# Editing a minibinder against a BrnT family toxin

The target is a bacterial BrnT family toxin.

Target sequence: MNPNFEWDEEKAETNLKQHKVSFDEGATVFSDPFSITIPDPDHSTDEERDLDIGTSDKGRILVVSYTERGTNIRIISCRKAEPTERRRYEEGNDQDDTDDRG

Starting minibinder: SARRFVARVKRELADALETSTAAENREKLLFYKNLSRLYFRQNPDAKAEREELDAYMYSVRERIIRMEQ

This is the structural model for those sequences.
């Protein structure tokens, strides 16, 4: 079962220039069974947004912001994961309990 | 109901962990992640159930990673 994707083409072009990640590559994160879905913080928008962290088809770890529209996934932005996000994805959710910094 | 949906997905994934290869478990995890998105899109009030299932699927992910080590 593969979702269908949609996006605003102008945002995709801006995102590519700013983050050097195409939305086409971002969509491939949704084929990563090991991706992590994190609900976005509380928004005052009409639509809920989620963040997925996963490996793209080019082997990069990306963070994809999206919302669900019917059976489609609308991609809002994508970027490379920051070091903390990458570590969370690679380490399988704090398997190392020795990170005790407050 | 959302409770029944969560229980069903948990059962399917738990059974797969006991009976299937890591590769098969990866495919099942992806399938149920996508199914969960569809279900909770149509059941937006079931937020506690969504959180519960997301946490469970995350634990399944961790189990599969360890199977491959």
């Amino acid at each position: 079962m593969n979702p269908n994707f949609e996006w605003d083409e102008e945002k995709a072009e801006t995102n590519l220039k700013q983050h050097k990640v195409s939305f086409d590559e971002g969509a491939t994160v949704f084929s990563d069974p090991f991706s992590i879905t994190i609900p976005d913080p509380d928004h005052s928008t009409d639509e809920e947004r989620d963040l997925d962290i996963g490996t793209s088809d080019k082997g990069r770890i990306l963070v994809v912001s999206y919302t669900e529209r019917g059976t489609n996934i609308r991609i809002i932005s994508c970027r490379k994961a920051e070091p903390t996000e990458r570590r969370r994805y690679e380490e399988g959710n704090d398997q190392d309990d020795t990170d005790d910094r407050g | 109901s959302a409770r029944r949906f969560v229980a069903r997905v948990k059962r399917e994934l738990a059974d797969a962990l006991e009976t299937s290869t890591a590769a098969e478990n990866r495919e099942k995890l992806l399938f149920y992640k996508n199914l969960s998105r569809l279900y909770f899109r149509q059941n937006p009030d079931a937020k506690a159930e969504r959180e519960e299932l997301d946490a469970y699927m995350y634990s399944v992910r961790e189990r599969i990673i360890r199977m491959e080590q």

The structures and binding effects described here are a model's predictions, not measurements.

## Trial 1: L38Q

L38Q is predicted to strengthen binding. The starting design has no reliable placement on the target, whereas the edited binder settles with Gln38, in its second helix, grazing target Met1. So light a contact does not explain the gain. The edit is kept.

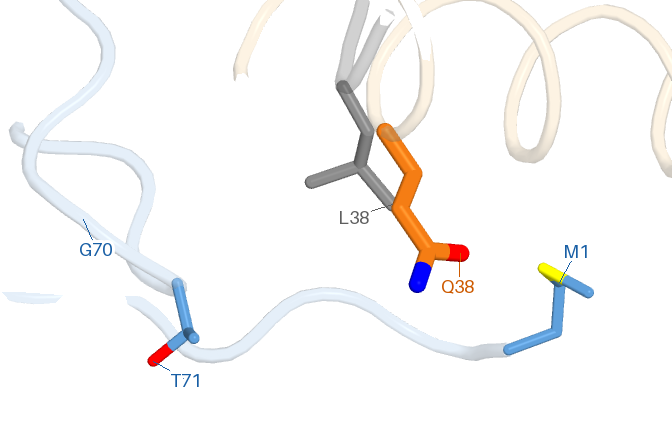
L38Q near target Met1, Gly70 and Thr71, with the old side chain gray, the new one orange and target residues blue. Only one of the repeated predictions is pictured each time, with dashes for its possible hydrogen bonds; some don't hold up in repeat predictions, and the text doesn't count them.

## Trial 2: Y58F+I65R

Y58F+I65R, both in helix 3, is predicted to be advantageous. Without its hydroxyl, the binder's ring at 58 still rests against target Ile36 and also reaches Glu91 and Gly92. Binder Arg65 lies against target Phe34, as isoleucine did. Elsewhere, binder Arg41 loses target Thr71 and binder Arg61 loses target Ile36. The ring's wider contact may help, but neither edit is tested alone. Both carry forward.

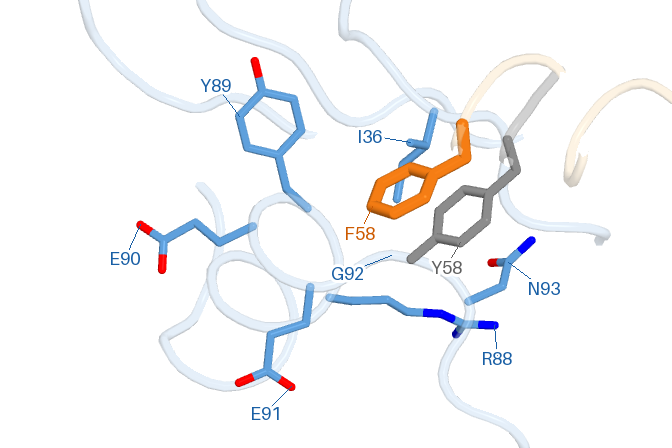
Y58F with target Ile36 and the stretch from Arg88 to Asn93.

## Trial 3: R41K+D54L

R41K+D54L is predicted to weaken binding sharply. Binder Arg41, in helix 2, lies against target Glu68 and Gly70, forming a salt bridge to the first and a backbone hydrogen bond to the second. Lysine reaches only Glu68, hydrogen bonding to its backbone. Binder Leu54, in helix 3, skims target Thr37 just as aspartate did. The lost arginine interactions are a plausible cause, though not an isolated one. The pair is dropped.

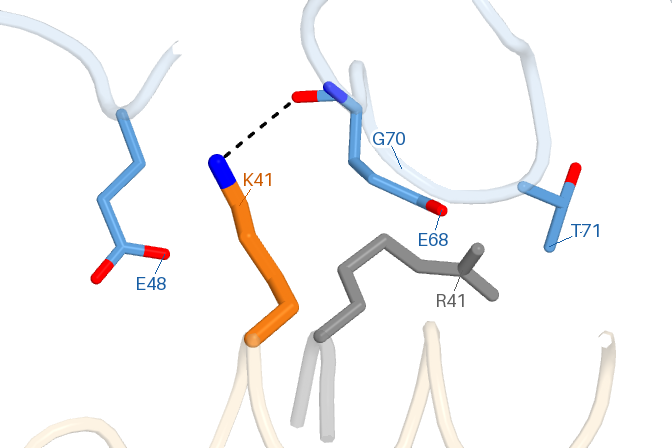
R41K with target Glu48, Glu68, Gly70 and Thr71.

## Trial 4: E18R+R26K+Q38A

E18R+R26K+Q38A is predicted to be damaging. Binder position 18, in helix 1, has no lasting target contact with either charge. In helix 2, Lys26 keeps arginine's contacts with target Pro33 and Phe34, while Ala38 gives up the faint touch on target Met1. These small differences leave the decline unexplained, and the best design so far stands.

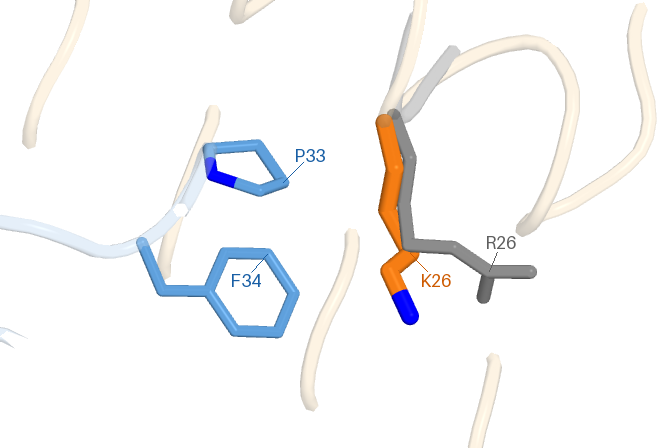
R26K beside target Pro33 and Phe34.

## Trial 5: F58Y+R65E

With F58Y+R65E, binding is predicted to weaken greatly. The model can no longer place the binder reliably, where before Phe58 met target Ile36, Glu91 and Gly92, and Arg65 met target Phe34. Tyr58 allowed a defined complex in trial 1, so suspicion falls on Glu65, whose negative charge may suit this acidic part of the target poorly. Neither edit is kept.

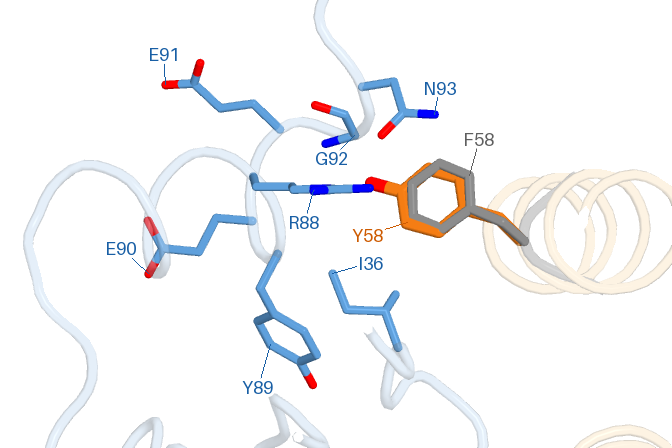
F58Y with target Ile36 and residues Arg88 through Asn93.

## Trial 6: E62N

E62N is predicted to weaken binding. In the binder's third helix, glutamate brushes target Glu90, and asparagine brushes Glu91 instead. Removing a negative charge near acidic residues might seem helpful, but the amide finds no hydrogen bond in this design. The contacts offer no clear reason for the loss, and Glu62 stays.

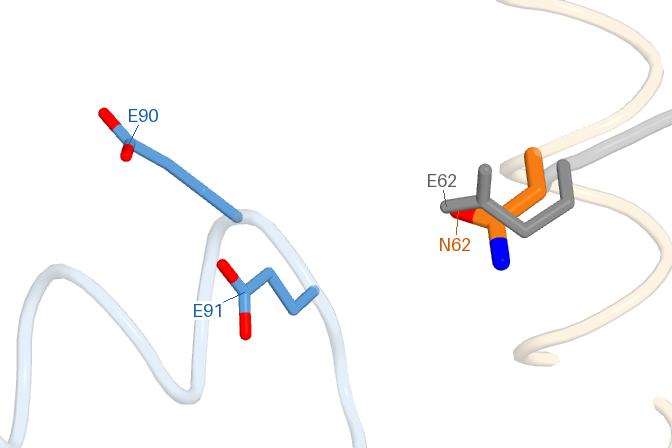
E62N near target Glu90 and Glu91.

## Trial 7: R26K+L53S+D54L

Together, R26K+L53S+D54L is predicted to strengthen binding. Binder Lys26 preserves the contacts with target Pro33 and Phe34, and position 53, in helix 3, stays off the interface. Leu54 lightly touches target Pro39 as well as Thr37, a surface that may suit a nonpolar side chain. Binder Lys33 also gains a hydrogen bond to target Ser35, and binder Arg61 regains target Ile36.

All three edits are adopted. R26K and D54L each appeared in an unfavorable combination earlier, which shows how little a group's outcome says about one member.

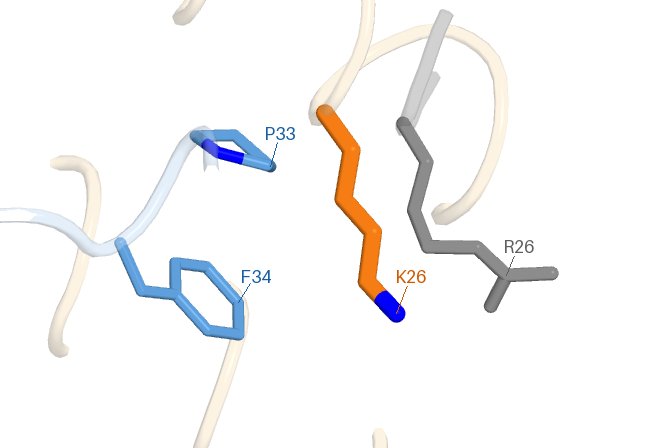
R26K alongside target Pro33 and Phe34.

## Trial 8: N34F+D45G+R65F

N34F+D45G+R65F is predicted to be severely damaging. Beforehand, binder Asn34, in helix 2, touches target Met1 and hydrogen bonds to its backbone. Binder Arg65 lies against target Phe34 and hydrogen bonds to the backbone of Glu90, while the binder's loop residue Asp45 has no regular partner. The variant has no dependable binding position. Phenylalanine side chains cannot supply either hydrogen bond, which may contribute. The set is discarded.

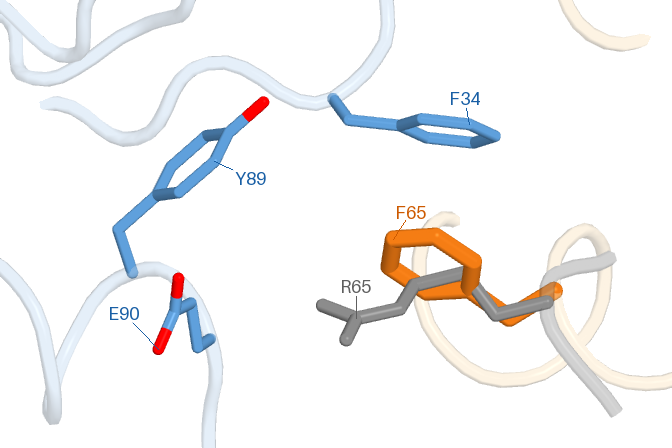
R65F with target Phe34, Tyr89 and Glu90.

## Trial 9: D45G+E62N

D45G+E62N is predicted to be advantageous. Binder Glu62 now sits near the like charge of target Asp96. Asparagine removes that pairing, nestles against target Gly92 and hydrogen bonds to its backbone. Binder Gly45 makes no lasting contact, though it may let the loop bend more easily.

E62N alone was unfavorable in trial 6, so its value may depend on Gly45 or the trial 7 edits, or the gain may come from glycine itself. Both edits join the best design so far.

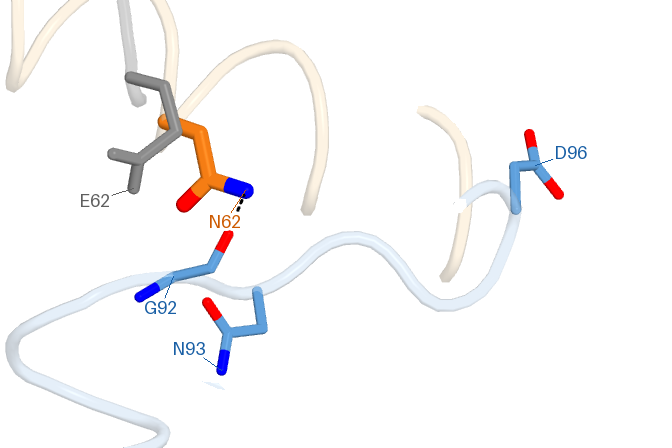
E62N with target Gly92, Asn93 and Asp96.

## Trial 10: E51Q

E51Q is predicted to be tolerated, with binding about unchanged. Binder Glu51, in helix 3, has no persistent contact, and glutamine only just reaches target Pro39. Charge seems to matter little at this edge of the interface. The edit is not adopted.

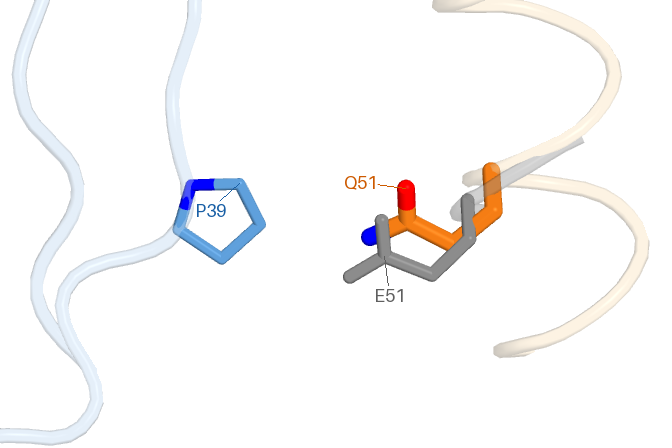
E51Q near target Pro39.

## Trial 11: F31Y+R50K

F31Y+R50K is predicted to leave binding much as it is. In binder helix 2, Tyr31 rests against target Met1 as phenylalanine did. In helix 3, Lys50 keeps arginine's salt bridge to target Asp50. Binder Lys33 adds close contact with target Ser35. Preserving the ring and the positive charge appears sufficient, but the pair offers no gain and is left out.

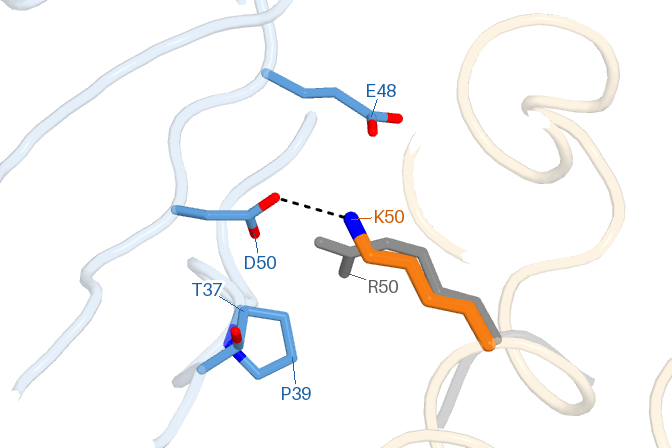
R50K with target Thr37, Pro39, Glu48 and Asp50.

## Trial 12: L30Y+F31L

L30Y+F31L, in helix 2, is predicted to weaken binding markedly. Binder Leu30 fits against target Ser31 and Pro33. The larger tyrosine keeps Ser31 and hydrogen bonds to target Asn2, but loses Pro33. Binder Leu31 no longer holds target Met1, and binder Asn62 loses its snug fit with target Gly92. The new hydrogen bond apparently cannot repay the lost packing, and both edits are rejected.

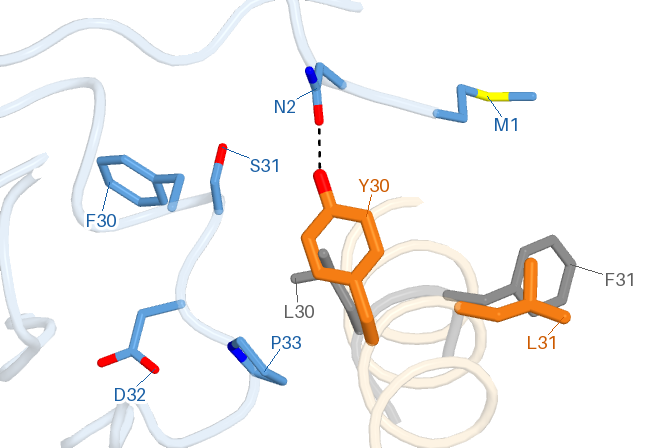
L30Y+F31L with target Met1, Asn2 and Phe30 through Pro33.

## Trial 13: R61M

R61M alone is predicted to be highly damaging. Binder Arg61, in helix 3, lies against target Phe34 and Ile36 and hydrogen bonds to the backbones of Phe34 and Tyr89. With methionine, the binder's placement becomes uncertain. Methionine offers a long nonpolar chain but donates no side-chain hydrogen bonds, suggesting that arginine's polar tip anchors the helix. Arg61 stays.

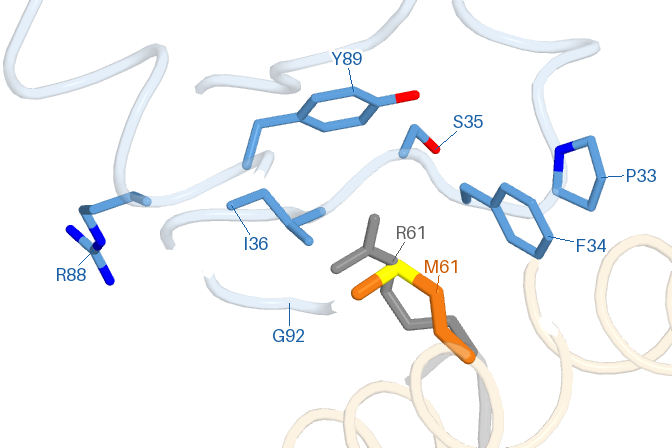
R61M with target Pro33 through Ile36, Arg88, Tyr89 and Gly92.

## Trial 14: E51W

E51W is predicted to weaken binding substantially. Tryptophan settles against target Pro39, which glutamate did not hold. Farther along the helix, binder Arg65 gains a hydrogen bond to the backbone of target Tyr89, while binder Asn62 loses its bond to target Gly92. Since glutamine was tolerated here, the bulky ring may be shifting the helix. The edit is dropped.

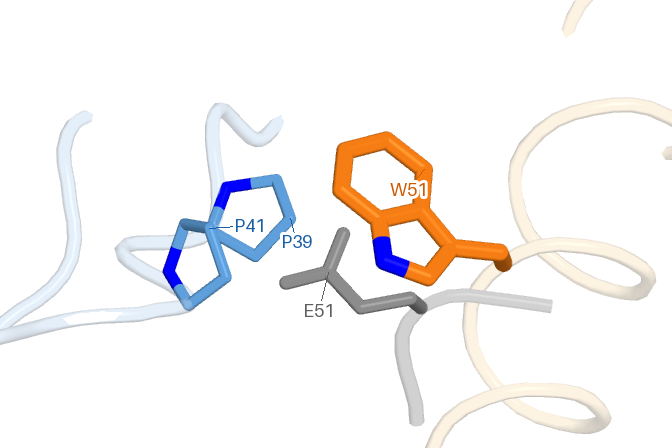
E51W near target Pro39 and Pro41.

## Trial 15: K33P

For K33P, the prediction is a large weakening of binding. Binder Lys33 hydrogen bonds to both the side chain and backbone of target Ser35, and with proline no convincing complex emerges. Proline cannot make those bonds and probably distorts helix 2 as well, so the two effects cannot be separated. Lys33 remains.

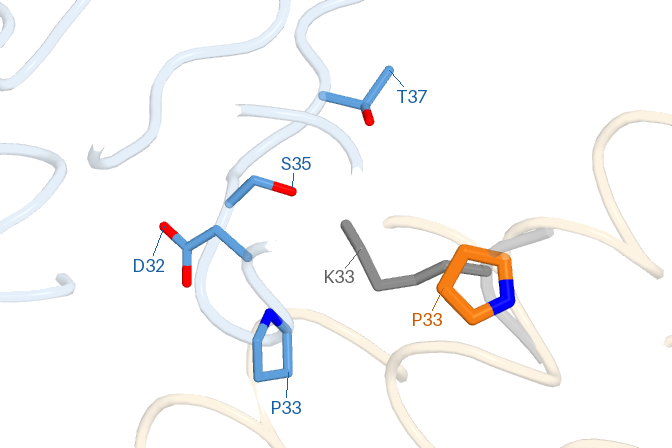
K33P laid onto the earlier design's pose, with target Asp32, Pro33, Ser35 and Thr37.

## Trial 16: L54I

L54I is predicted to be tolerated, with no real change in binding. Both binder side chains sit against target Thr37. They share size and nonpolar character, and their different branching seems unimportant here. The best design so far keeps Leu54.

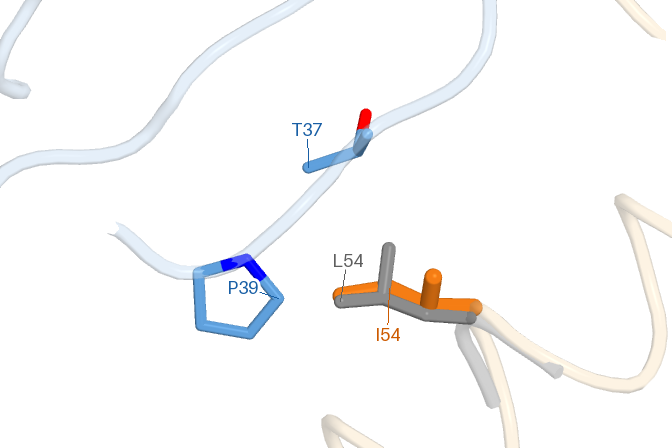
L54I beside target Thr37 and Pro39.

## Trial 17: R41I+L54Q

R41I+L54Q is predicted to weaken binding. Binder Ile41 maintains contact with target Glu68 and Gly70 but has no positive charge, while polar Gln54 only grazes target Thr37. Binder Arg50 gains a salt bridge to target Glu68, and binder Arg65 gains contact with target Glu90. Either the lost charge or the looser fit could outweigh those additions. The pair is set aside.

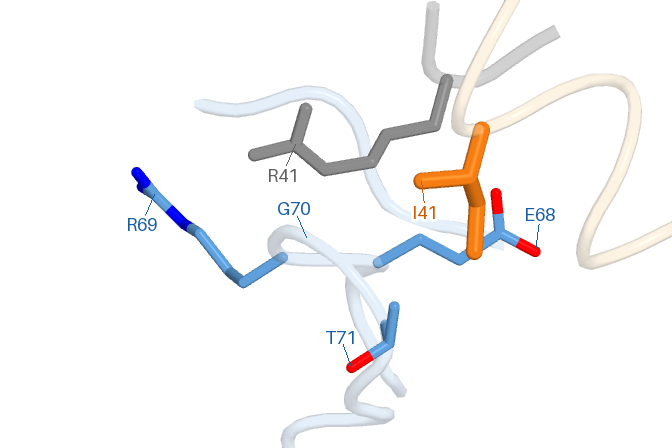
R41I with target Glu68, Arg69, Gly70 and Thr71.

## Trial 18: R41E+R61G

R41E+R61G is predicted to be very damaging. Binder Glu41 still meets target Glu68 and Gly70, now putting acid beside acid. Binder Gly61 loses target Ile36 and the backbone hydrogen bonds to Phe34 and Tyr89, keeping only a trace of contact with Phe34. Binder Lys33 adds a hydrogen bond to the backbone of target Pro33. Trial 13 suggests that losing Arg61 could be enough to explain the fall. Neither edit is retained.

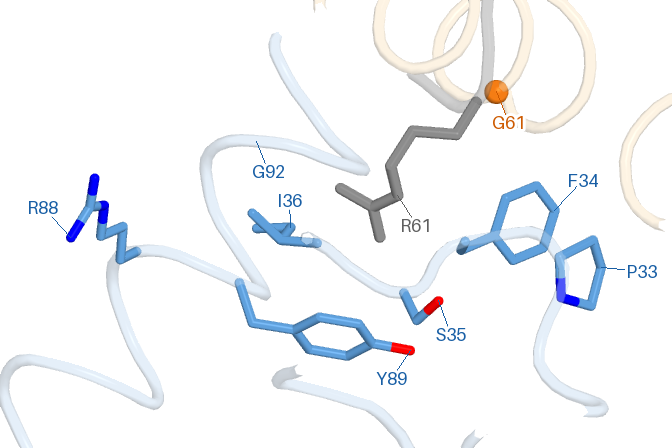
R61G with target Pro33 through Ile36, Arg88, Tyr89 and Gly92.

## The final design

The best design overall comes from trial 9 and carries R26K+L38Q+D45G+L53S+D54L+Y58F+E62N+I65R. It has a confidently modelled interface and is predicted to bind far more strongly than the start.

Final sequence: SARRFVARVKRELADALETSTAAENKEKLLFYKNLSRQYFRQNPGAKAEREESLAYMFSVRNRIRRMEQ

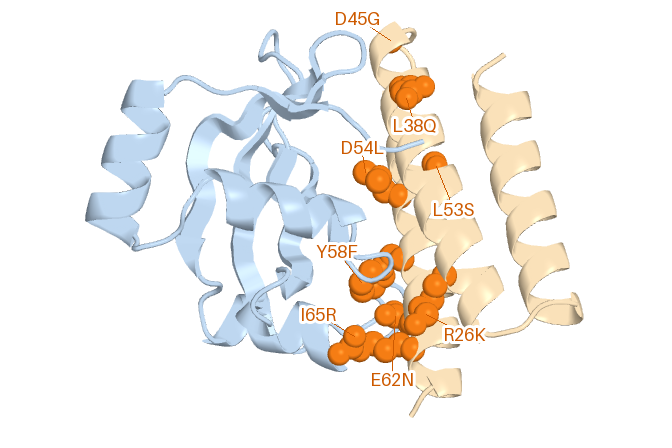
The final complex, with the target pale blue, the binder pale orange and side chains that differ from the start as orange spheres.

## What this target wants from a binder

The predictions favor covering target Pro33 to Thr37 with binder helices 2 and 3. Binder Lys26, Leu29 and Leu30 meet Pro33, while Lys26, Arg61, Ile64 and Arg65 surround Phe34. Binder Phe58 covers target Ile36, Gly92 and Asn93. Leucine or isoleucine at binder position 54 suits target Thr37, and an aromatic ring at 31 suits target Met1, which binder Asn34 also touches.

Hydrogen bond donors appear to secure this surface. The clearest cases are binder Arg61, reaching the backbones of target Phe34 and Tyr89, and binder Lys33, reaching target Ser35. Binder Asn62 bonds to target Gly92, though its value seems to depend on context.

Positive side chains match the target's acidic patch. Binder Arg37 forms salt bridges to target Asp52 and Glu68, and binder Lys47 to target Glu48, although neither was edited. Arginine or lysine at binder position 50 pairs with target Asp50, and Arg41 lies beside target Glu68.

The predictions argue against methionine at binder position 61, proline at 33 and tryptophan at 51. Less certainly, since the edits came in groups, they discourage replacing Leu30, Asn34, Arg41 or Arg65, or removing the ring at 31.